# Mutating a minibinder against an FHA domain-containing protein from Sessilibacter corallicola

Target sequence: MTVPSVKENLSQWSLVANDSWIKGQRFQLAKGAQTIGRSTDATLTFPSKHLSRLHAEITVSEDFLFVTDLKSANGTFVNGKLINSAKIKPGDHIRFDQFSFVVEGPQNHA

Starting binder: SEEEEEELDELYDLMEEAGRNSPSGVLLRRIRRLIRKLGITSPTIIQIFENLMAEYEAQLAAQ

A model of the two together, with the target as the first chain:
């Protein structure tokens, strides 16, 4: 892989909040497996008491983004449908409790 | 610990209040103190807090 840097493993994938009080914010994703939850043990911590401590896992590569629900209390939804796991394309919508995101990725023109 | 969980819950309540109801200086100082006390290094939490700070500063500049 490339040289180590402070922000090594950043990808071209981002989550852009499209709902809730954080609407409009962009969260760039690193490559590899990252957890989403309310716990400070999660890689991507979001500030809601209603989010499970470790709610979902996002696995990011150059070519794809994969989301897996970690038996969350309220579920993980992709394009409005409850999922256990799903492969994500740019433009897809992912929801964890009150936080909904549009996924941006390598093919922004699609 | 239970105390840390209660403080995390308080932090999240305060952040949501600031985001939904326009931040104030008093509220933002409490949020910052909790972030520092809890040792939060999560880039998402820090980015959200910095966005709240920027919103407050823009409000002050507009007065």
């Amino acid at each position: 892989m490339t040289v180590p840097s402070v922000k090594e493993n950043l990808s071209q994938w981002s989550l852009v909040a499209n709902d809730s009080w954080i609407k409009g914010q962009r969260f760039q994703l690193a490559k590899g497996a990252q957890t989403i939850g309310r716990s400070t043990d999660a890689t991507l911590t979001f500030p809601s008491k209603h989010l499970s401590r470790l709610h979902a896992e996002i696995t990011v590569s150059e070519d794809f983004l994969f989301v897996t629900d970690l038996k969350s209390a309220n579920g993980t939804f992709v394009n409005g449908k409850l999922i256990n796991s799903a492969k994500i394309k740019p433009g897809d919508h992912i929801r964890f409790d009150q936080f909904s995101f549009v996924v941006e990725g390598p093919q922004n023109h699609a | 610990s239970e105390e840390e969980e209660e403080e995390l819950d308080e932090l999240y309540d305060l952040m949501e209040e600031a985001g939904r109801n326009s931040p104030s200086g008093v509220l933002l100082r409490r949020i910052r103190r909790l972030i520092r006390k809890l040792g939060i290094t999560s880039p998402t939490i820090i980015q959200i807090f910095e966005n709240l700070m920027a919103e407050y500063e823009a409000q002050l500049a507009a007065q």

Every structure and effect on binding described here comes from computation, not experiment.

## Tyr12 to Thr

Q: Say whether mutating binder Tyr12 to Thr raises predicted binding.

A: It does, and this variant becomes the incumbent, the best design so far. In the binder's first helix, Tyr12 hydrogen-bonds to the backbone of target Arg38 and rests against target Arg38, Pro47 and Ser48. Thr gives up Arg38 but reaches target Lys49, while binder Met15 gains target Pro47. A smaller side chain may let the helix settle better.

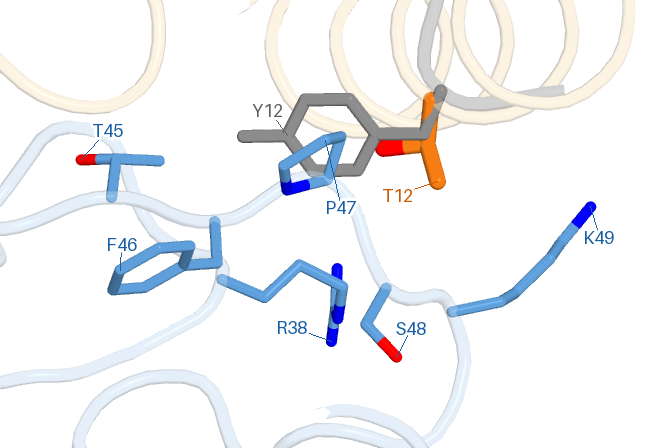
Tyr12 to Thr near target Arg38, Pro47, Ser48 and Lys49, with the old side chain gray, the new one orange and target residues blue. Throughout, dashed lines are the polar contacts of just the one model drawn; the text counts only contacts that most of the models share.

## Ile48 to Tyr

Q: With Ile48 to Tyr, is predicted binding tightened or loosened?

A: Greatly loosened, so the incumbent stays. Ile48, in the third helix, nestles among target Trp21, Ile22, Phe27, Phe46 and Pro47. The variant cannot be placed reliably on the target, perhaps because this hydrophobic patch cannot accommodate a large ring with a polar tip.

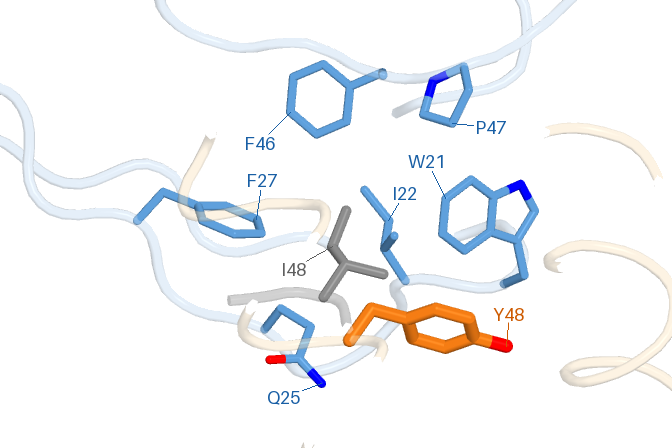
Ile48 to Tyr beside target Trp21, Ile22, Phe27 and Phe46.

## Glu16 to Leu

Q: Indicate whether Glu16 to Leu raises, lowers or preserves predicted binding.

A: It lowers it, and the mutation is dropped. Both side chains lie against target Trp21, but with Leu, binder Asp9 loses its salt bridge to target Arg38, and binder Arg20 its hydrogen bonds to target Ser20 and Gln98. Glu may help organize these polar contacts.

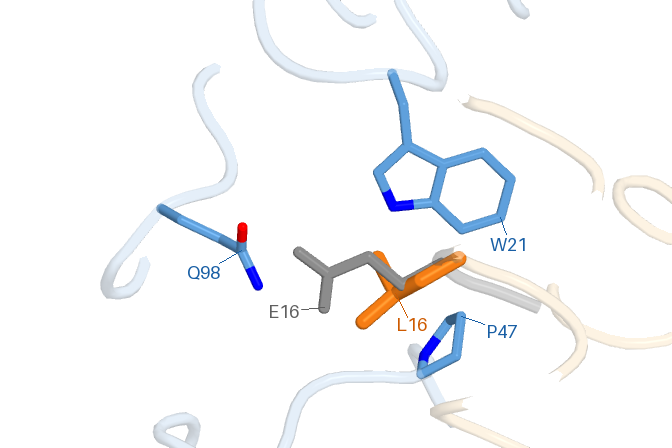
Glu16 to Leu near target Trp21, Pro47 and Gln98.

## Ser42 to Phe

Q: How does Ser42 to Phe change predicted affinity?

A: It lowers it sharply, and the incumbent holds. Ser42, in the loop before the third helix, hydrogen-bonds to the backbone of target Thr43 and Thr45. Phe touches target Thr40 and Thr45 but has no hydroxyl for those bonds. The backbone hydrogen bond between binder Ile45 and target Thr45 also disappears, suggesting that bulk pushes the chains apart.

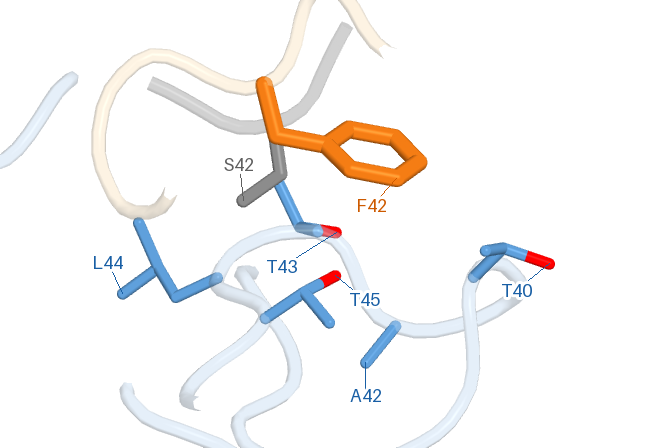
Ser42 to Phe beside target Thr40, Thr43 and Thr45.

## Leu8 to Glu

Q: Say whether Leu8 to Glu raises predicted binding.

A: It does, and Glu8 joins Thr12 in the incumbent. Leu8, in the first helix, merely leans on target Ser39. Glu keeps that contact, hydrogen-bonds to the side chain and backbone of target Thr40, and forms a salt bridge with target Arg53. A carboxylate appears to suit this polar loop surface. Binder Glu16 also gains hydrogen bonds to target Gln98 and the Lys49 backbone.

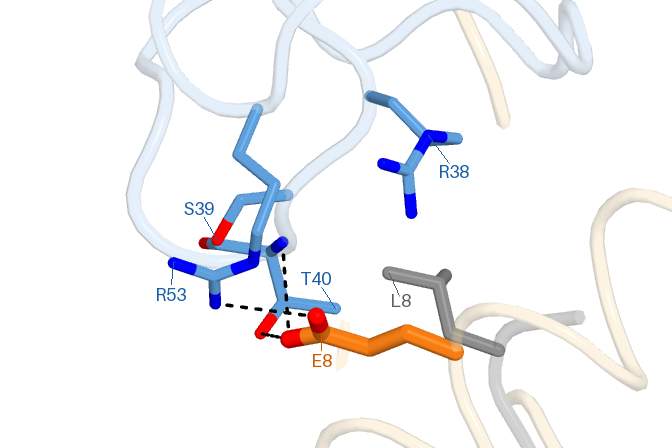
Leu8 to Glu near target Ser39, Thr40 and Arg53.

## Ser42 to Thr

Q: With Ser42 to Thr, is predicted binding tightened or loosened?

A: Loosened, so Ser stays. Thr has a hydroxyl and still touches target Thr45, yet loses serine's hydrogen bonds to the target backbone. Binder Ile45 loses its backbone bond too. Even an extra methyl group seems to crowd this spot.

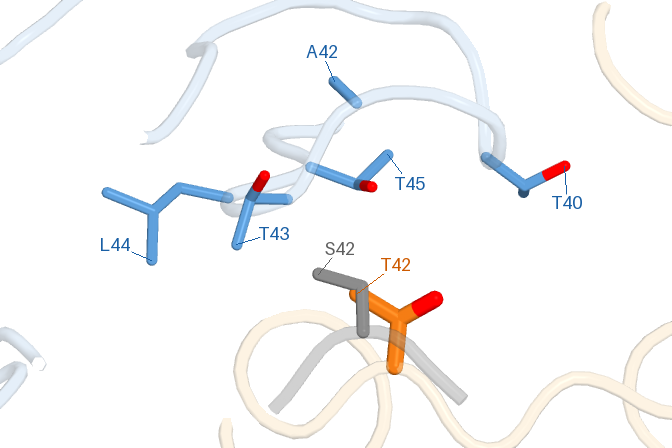
Ser42 to Thr beside target Thr43, Leu44 and Thr45.

## Ile45 to Tyr

Q: Indicate whether Ile45 to Tyr raises, lowers or preserves predicted binding.

A: It lowers it, and Ile is retained. Early in the third helix, Ile45 contacts target Thr45 and Pro47. Tyr adds target Phe46 but forfeits the backbone hydrogen bond to Thr45, which may be worth more than the extra packing.

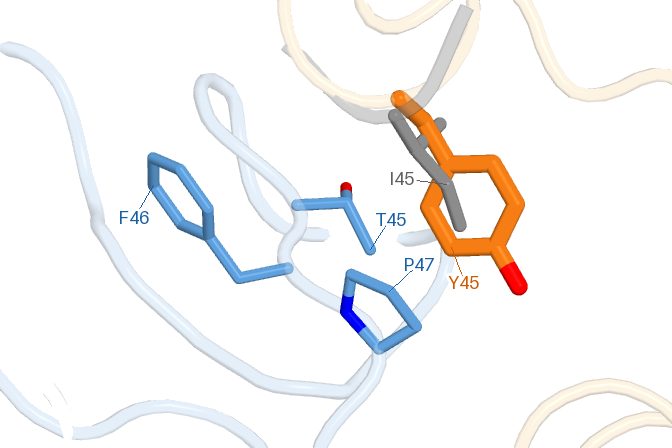
Ile45 to Tyr against target Thr45, Phe46 and Pro47.

## Arg20 to Glu and Thr44 to Ser

Q: How do Arg20 to Glu and Thr44 to Ser together change predicted affinity?

A: They lower it, and neither is kept. Like Thr44, Ser touches target Phe27, Leu44 and Phe46 and bonds to the target Thr45 backbone. Glu20 stays against target Trp21 but lacks arginine's hydrogen bond to target Gln98, and binder Glu16 loses its bond there too. That may explain the decline, though neither mutation is tested alone.

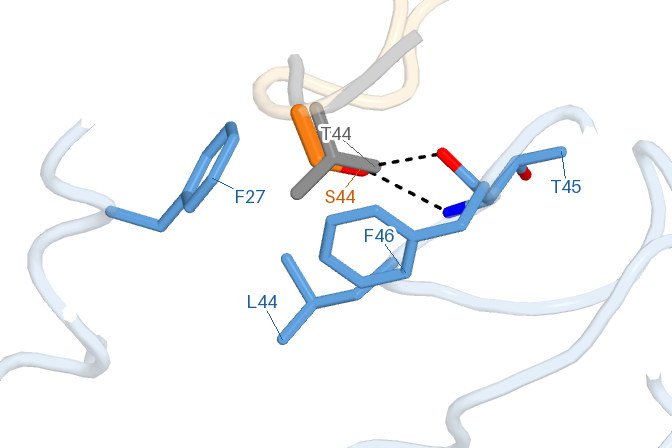
Thr44 to Ser beside target Phe27, Leu44, Thr45 and Phe46.

## Glu5 to Leu and Ser42 to Phe

Q: Say whether Glu5 to Leu with Ser42 to Phe raises predicted binding.

A: It doesn't; it lowers it greatly, leaving the incumbent in place. Glu5, in the first helix, rests on target Arg53, which Leu only grazes. Phe42 touches target Thr40 and again lacks serine's hydrogen bonds. Its earlier result alone suggests it could account for the loss.

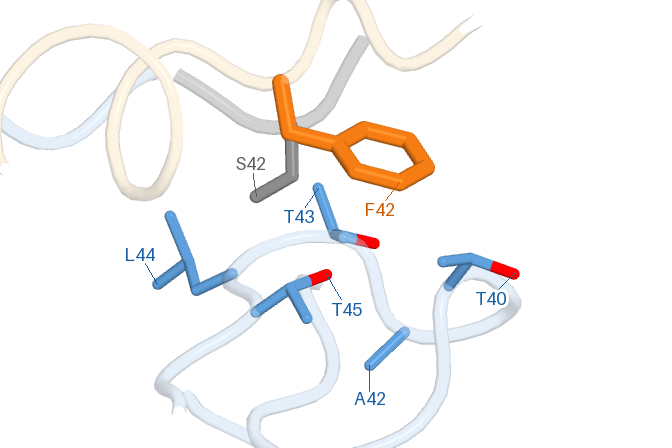
Ser42 to Phe near target Thr40, Thr43 and Thr45.

## Gln59 to Met

Q: With Gln59 to Met, is predicted binding tightened or loosened?

A: Seemingly neither, so the incumbent stands. This position lies late in the third helix, where neither side chain makes lasting contact with the target.

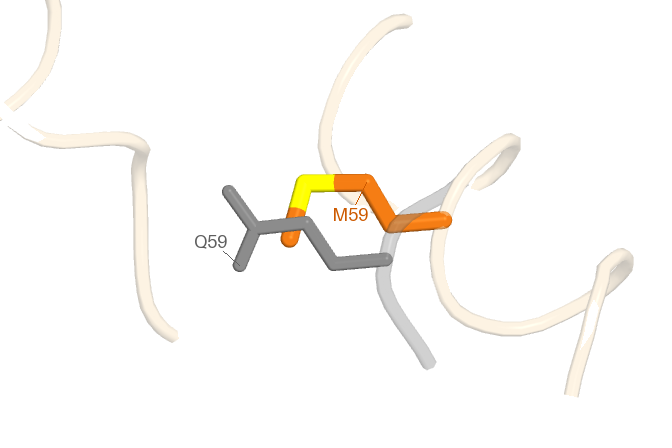
Gln59 to Met, with no target residue close enough to draw.

## Glu16 to Tyr and Asn51 to Gln

Q: Indicate whether Glu16 to Tyr with Asn51 to Gln raises, lowers or preserves predicted binding.

A: It lowers it steeply, and both are discarded. Tyr16 still meets target Trp21 but loses glutamate's hydrogen bonds to target Gln98 and the Lys49 backbone. In the third helix, the longer Gln51 touches target Gln25 without asparagine's hydrogen bond. Either change could contribute.

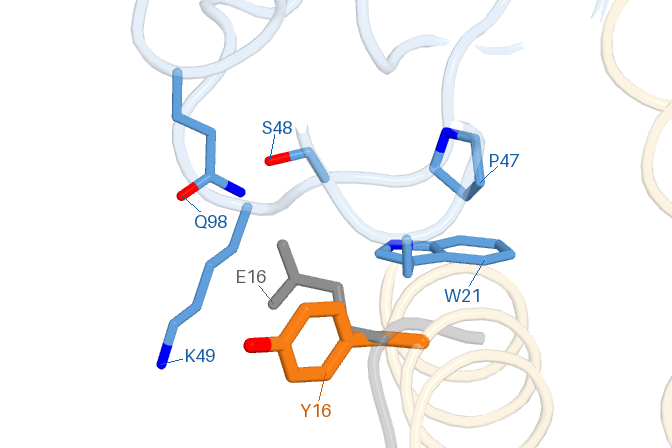
Glu16 to Tyr near target Trp21, Lys49 and Gln98.

## Tyr56 to His

Q: How does Tyr56 to His change predicted affinity?

A: It probably leaves it unchanged, and Tyr stays. Neither ring engages the target consistently from this part of the third helix.

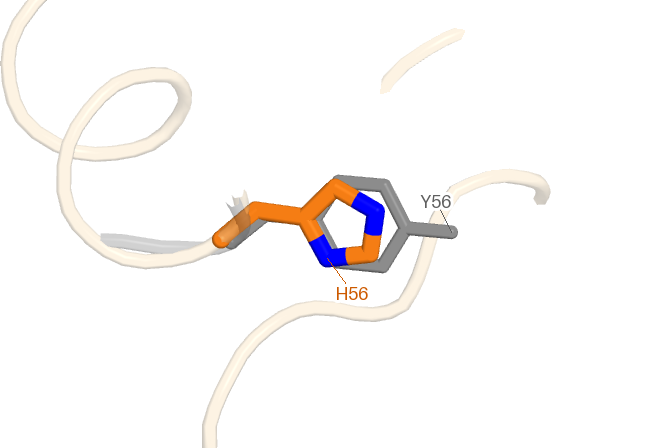
Tyr56 to His, with no target residue near enough to show.

## Thr44 to His and Ile48 to Val

Q: Say whether Thr44 to His with Ile48 to Val raises predicted binding.

A: It doesn't; it lowers it sharply, and the incumbent remains. Thr44 and Ile48 share target Phe27 and Phe46, but the variant yields no trustworthy bound arrangement. His might crowd the site, or Val might underfill it.

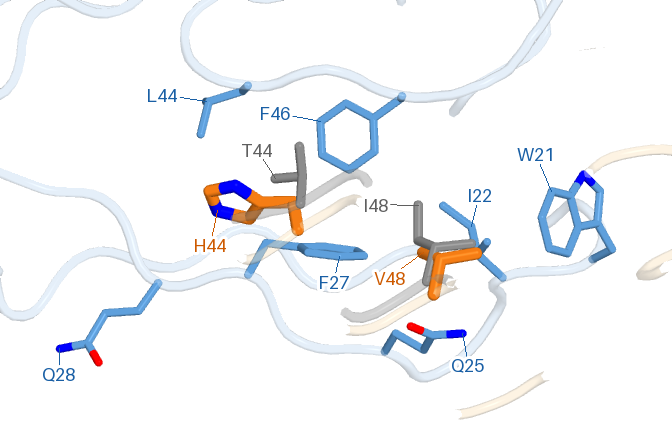
Ile48 to Val and Thr44 to His near target Trp21, Phe27, Leu44 and Phe46.

## Ser42 to Leu

Q: With Ser42 to Leu, is predicted binding tightened or loosened?

A: Greatly loosened, so Ser stays again. The variant's position on the target is uncertain, but Leu is larger than Ser and cannot reproduce its side-chain hydrogen bonds. As with Phe and Thr, limited room is a plausible explanation.

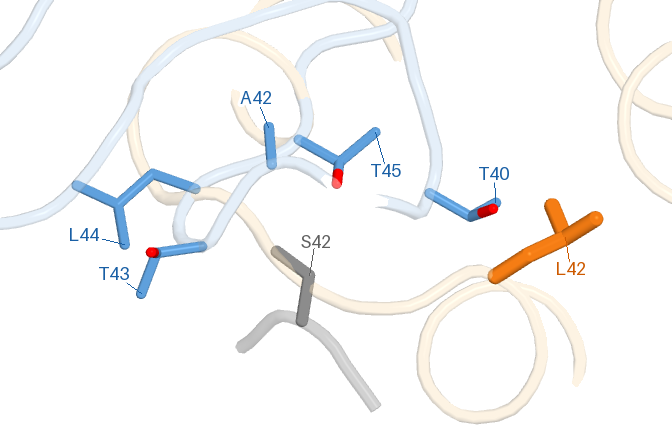
Ser42 to Leu, overlaid on the earlier design's pose, near target Thr43 and Thr45.

## Asp13 to Glu and Glu16 to Asp

Q: Indicate whether Asp13 to Glu with Glu16 to Asp raises, lowers or preserves predicted binding.

A: It lowers it, and neither carries forward. Asp13 just brushes target Lys49, while Glu13 finds no stable partner. Asp16 hydrogen-bonds to target Trp21 but loses target Lys49 and Gln98. Charge is conserved, so side-chain length may matter here.

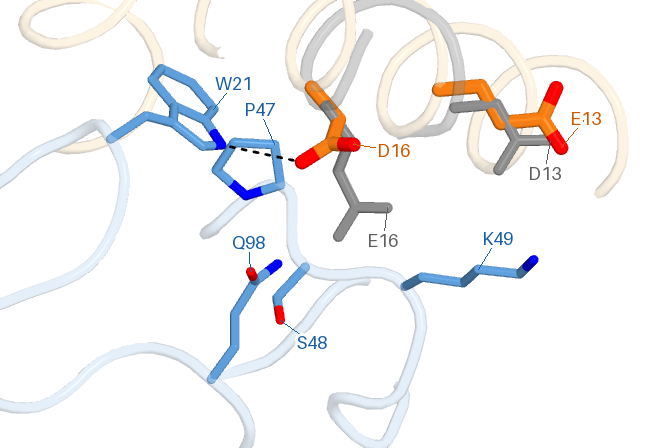
Glu16 to Asp and Asp13 to Glu near target Trp21, Lys49 and Gln98.

## Pro43 to Gln and Leu52 to Ile

Q: How do Pro43 to Gln and Leu52 to Ile together change predicted affinity?

A: They lower it, so the incumbent holds. Pro43, opening the third helix, sits against target Leu44, a contact Gln loses. Leu52 rests on target Trp21, which Ile scarcely reaches. Either loss of hydrophobic packing could be responsible.

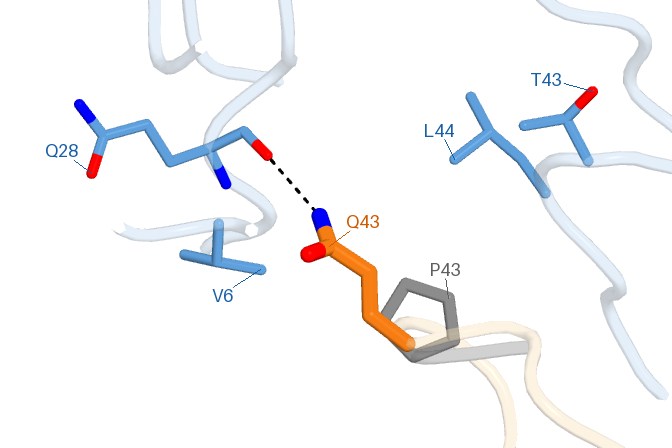
Pro43 to Gln near target Thr43 and Leu44.

## Thr12 to Ile and Arg20 to Glu

Q: Say whether Thr12 to Ile with Arg20 to Glu raises predicted binding.

A: It doesn't; it lowers it, and both are dropped. Thr12 touches target Arg38, Pro47 and Ser48 in the incumbent, whereas Ile misses Arg38. Glu20 again lacks the bond to target Gln98, and binder Glu8 sits near the like-charged target Asp41. The effects cannot be separated.

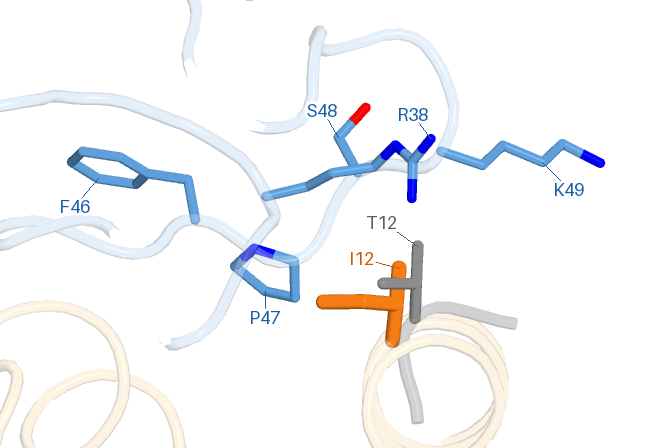
Thr12 to Ile beside target Arg38, Pro47 and Ser48.

## Thr44 to Asn and Ile48 to Leu

Q: With Thr44 to Asn and Ile48 to Leu, is predicted binding tightened or loosened?

A: Greatly loosened, and the incumbent stays. Asn44 keeps threonine's contacts, while Leu48 loses target Phe46. Binder Glu16 and Ile45 lose their bonds to the target backbone, and binder Leu52 leaves target Trp21. The altered shapes may shift the binder, although the local changes alone hardly explain so large a drop.

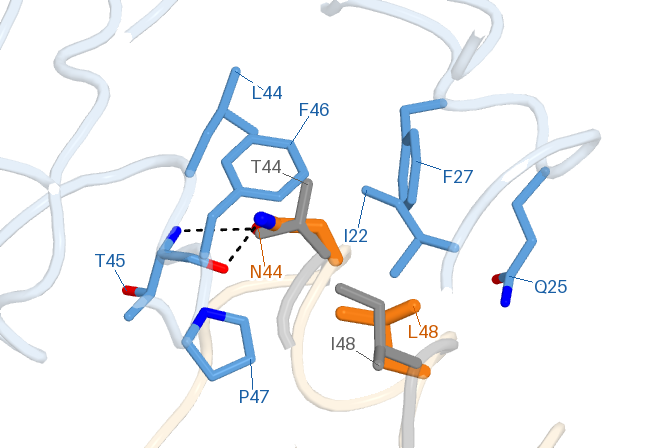
Ile48 to Leu and Thr44 to Asn near target Phe27, Thr45, Phe46 and Pro47.

## Ile40 to Thr and Glu50 to Asn

Q: Indicate whether Ile40 to Thr with Glu50 to Asn raises, lowers or preserves predicted binding.

A: It raises it, and both enter the incumbent. Binder loop position 40 touches target Thr40 with either side chain. In the third helix, Glu50 has no regular partner, whereas Asn rests against target Met1 and hydrogen-bonds to its backbone. That new contact may help, but the gain belongs to the pair.

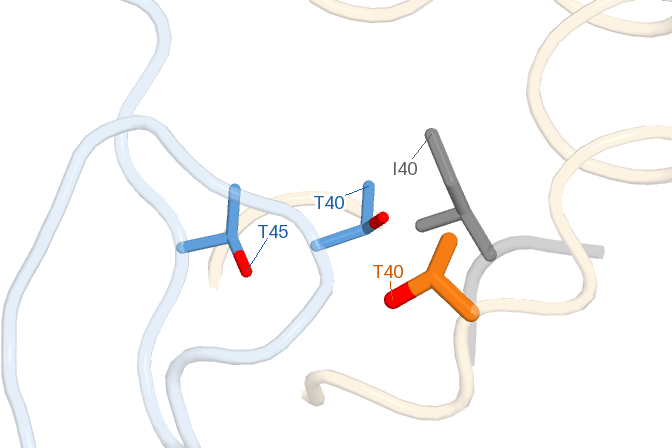
Binder Ile40 to Thr near target Thr40 and Thr45.

## What this target wants from a binder

The best design carries Leu8 to Glu, Tyr12 to Thr, Ile40 to Thr and Glu50 to Asn. It is predicted to bind far better than the start, with a confidently modelled interface.

Final binder: SEEEEEEEDELTDLMEEAGRNSPSGVLLRRIRRLIRKLGTTSPTIIQIFNNLMAEYEAQLAAQ

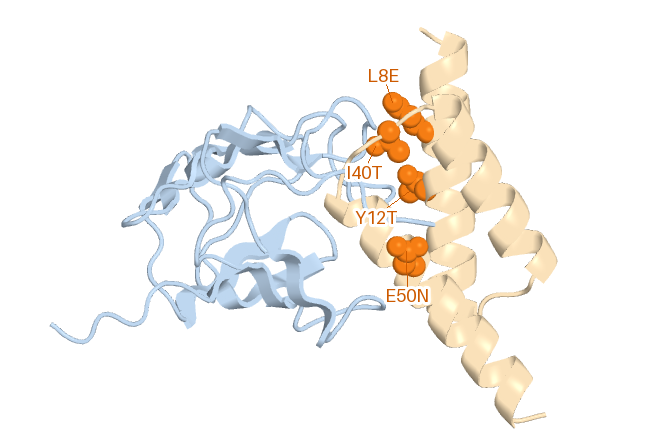
The final complex, with the target pale blue, the binder pale orange and side chains that differ from the start as orange spheres.

The predictions favor a close fit around the loop and third helix: small, hydroxyl-bearing Ser42 and Ile45 bonding to the target backbone, and Ile48 filling the hydrophobic patch around target Trp21 and Phe27. Paired mutations give weaker support for keeping Pro43, Thr44, Asn51 and Leu52, and for adopting Thr40 with Asn50.

Along the first helix, they favor acidic Glu8 facing target Thr40 and Arg53, compact Thr12 beside target Pro47, and long, polar Glu16 and probably Arg20 reaching target Gln98. Positions 56 and 59 appear to contribute little. They disfavor enlarging position 42, putting Tyr at 45 or 48, and trading hydrogen bonds for extra bulk.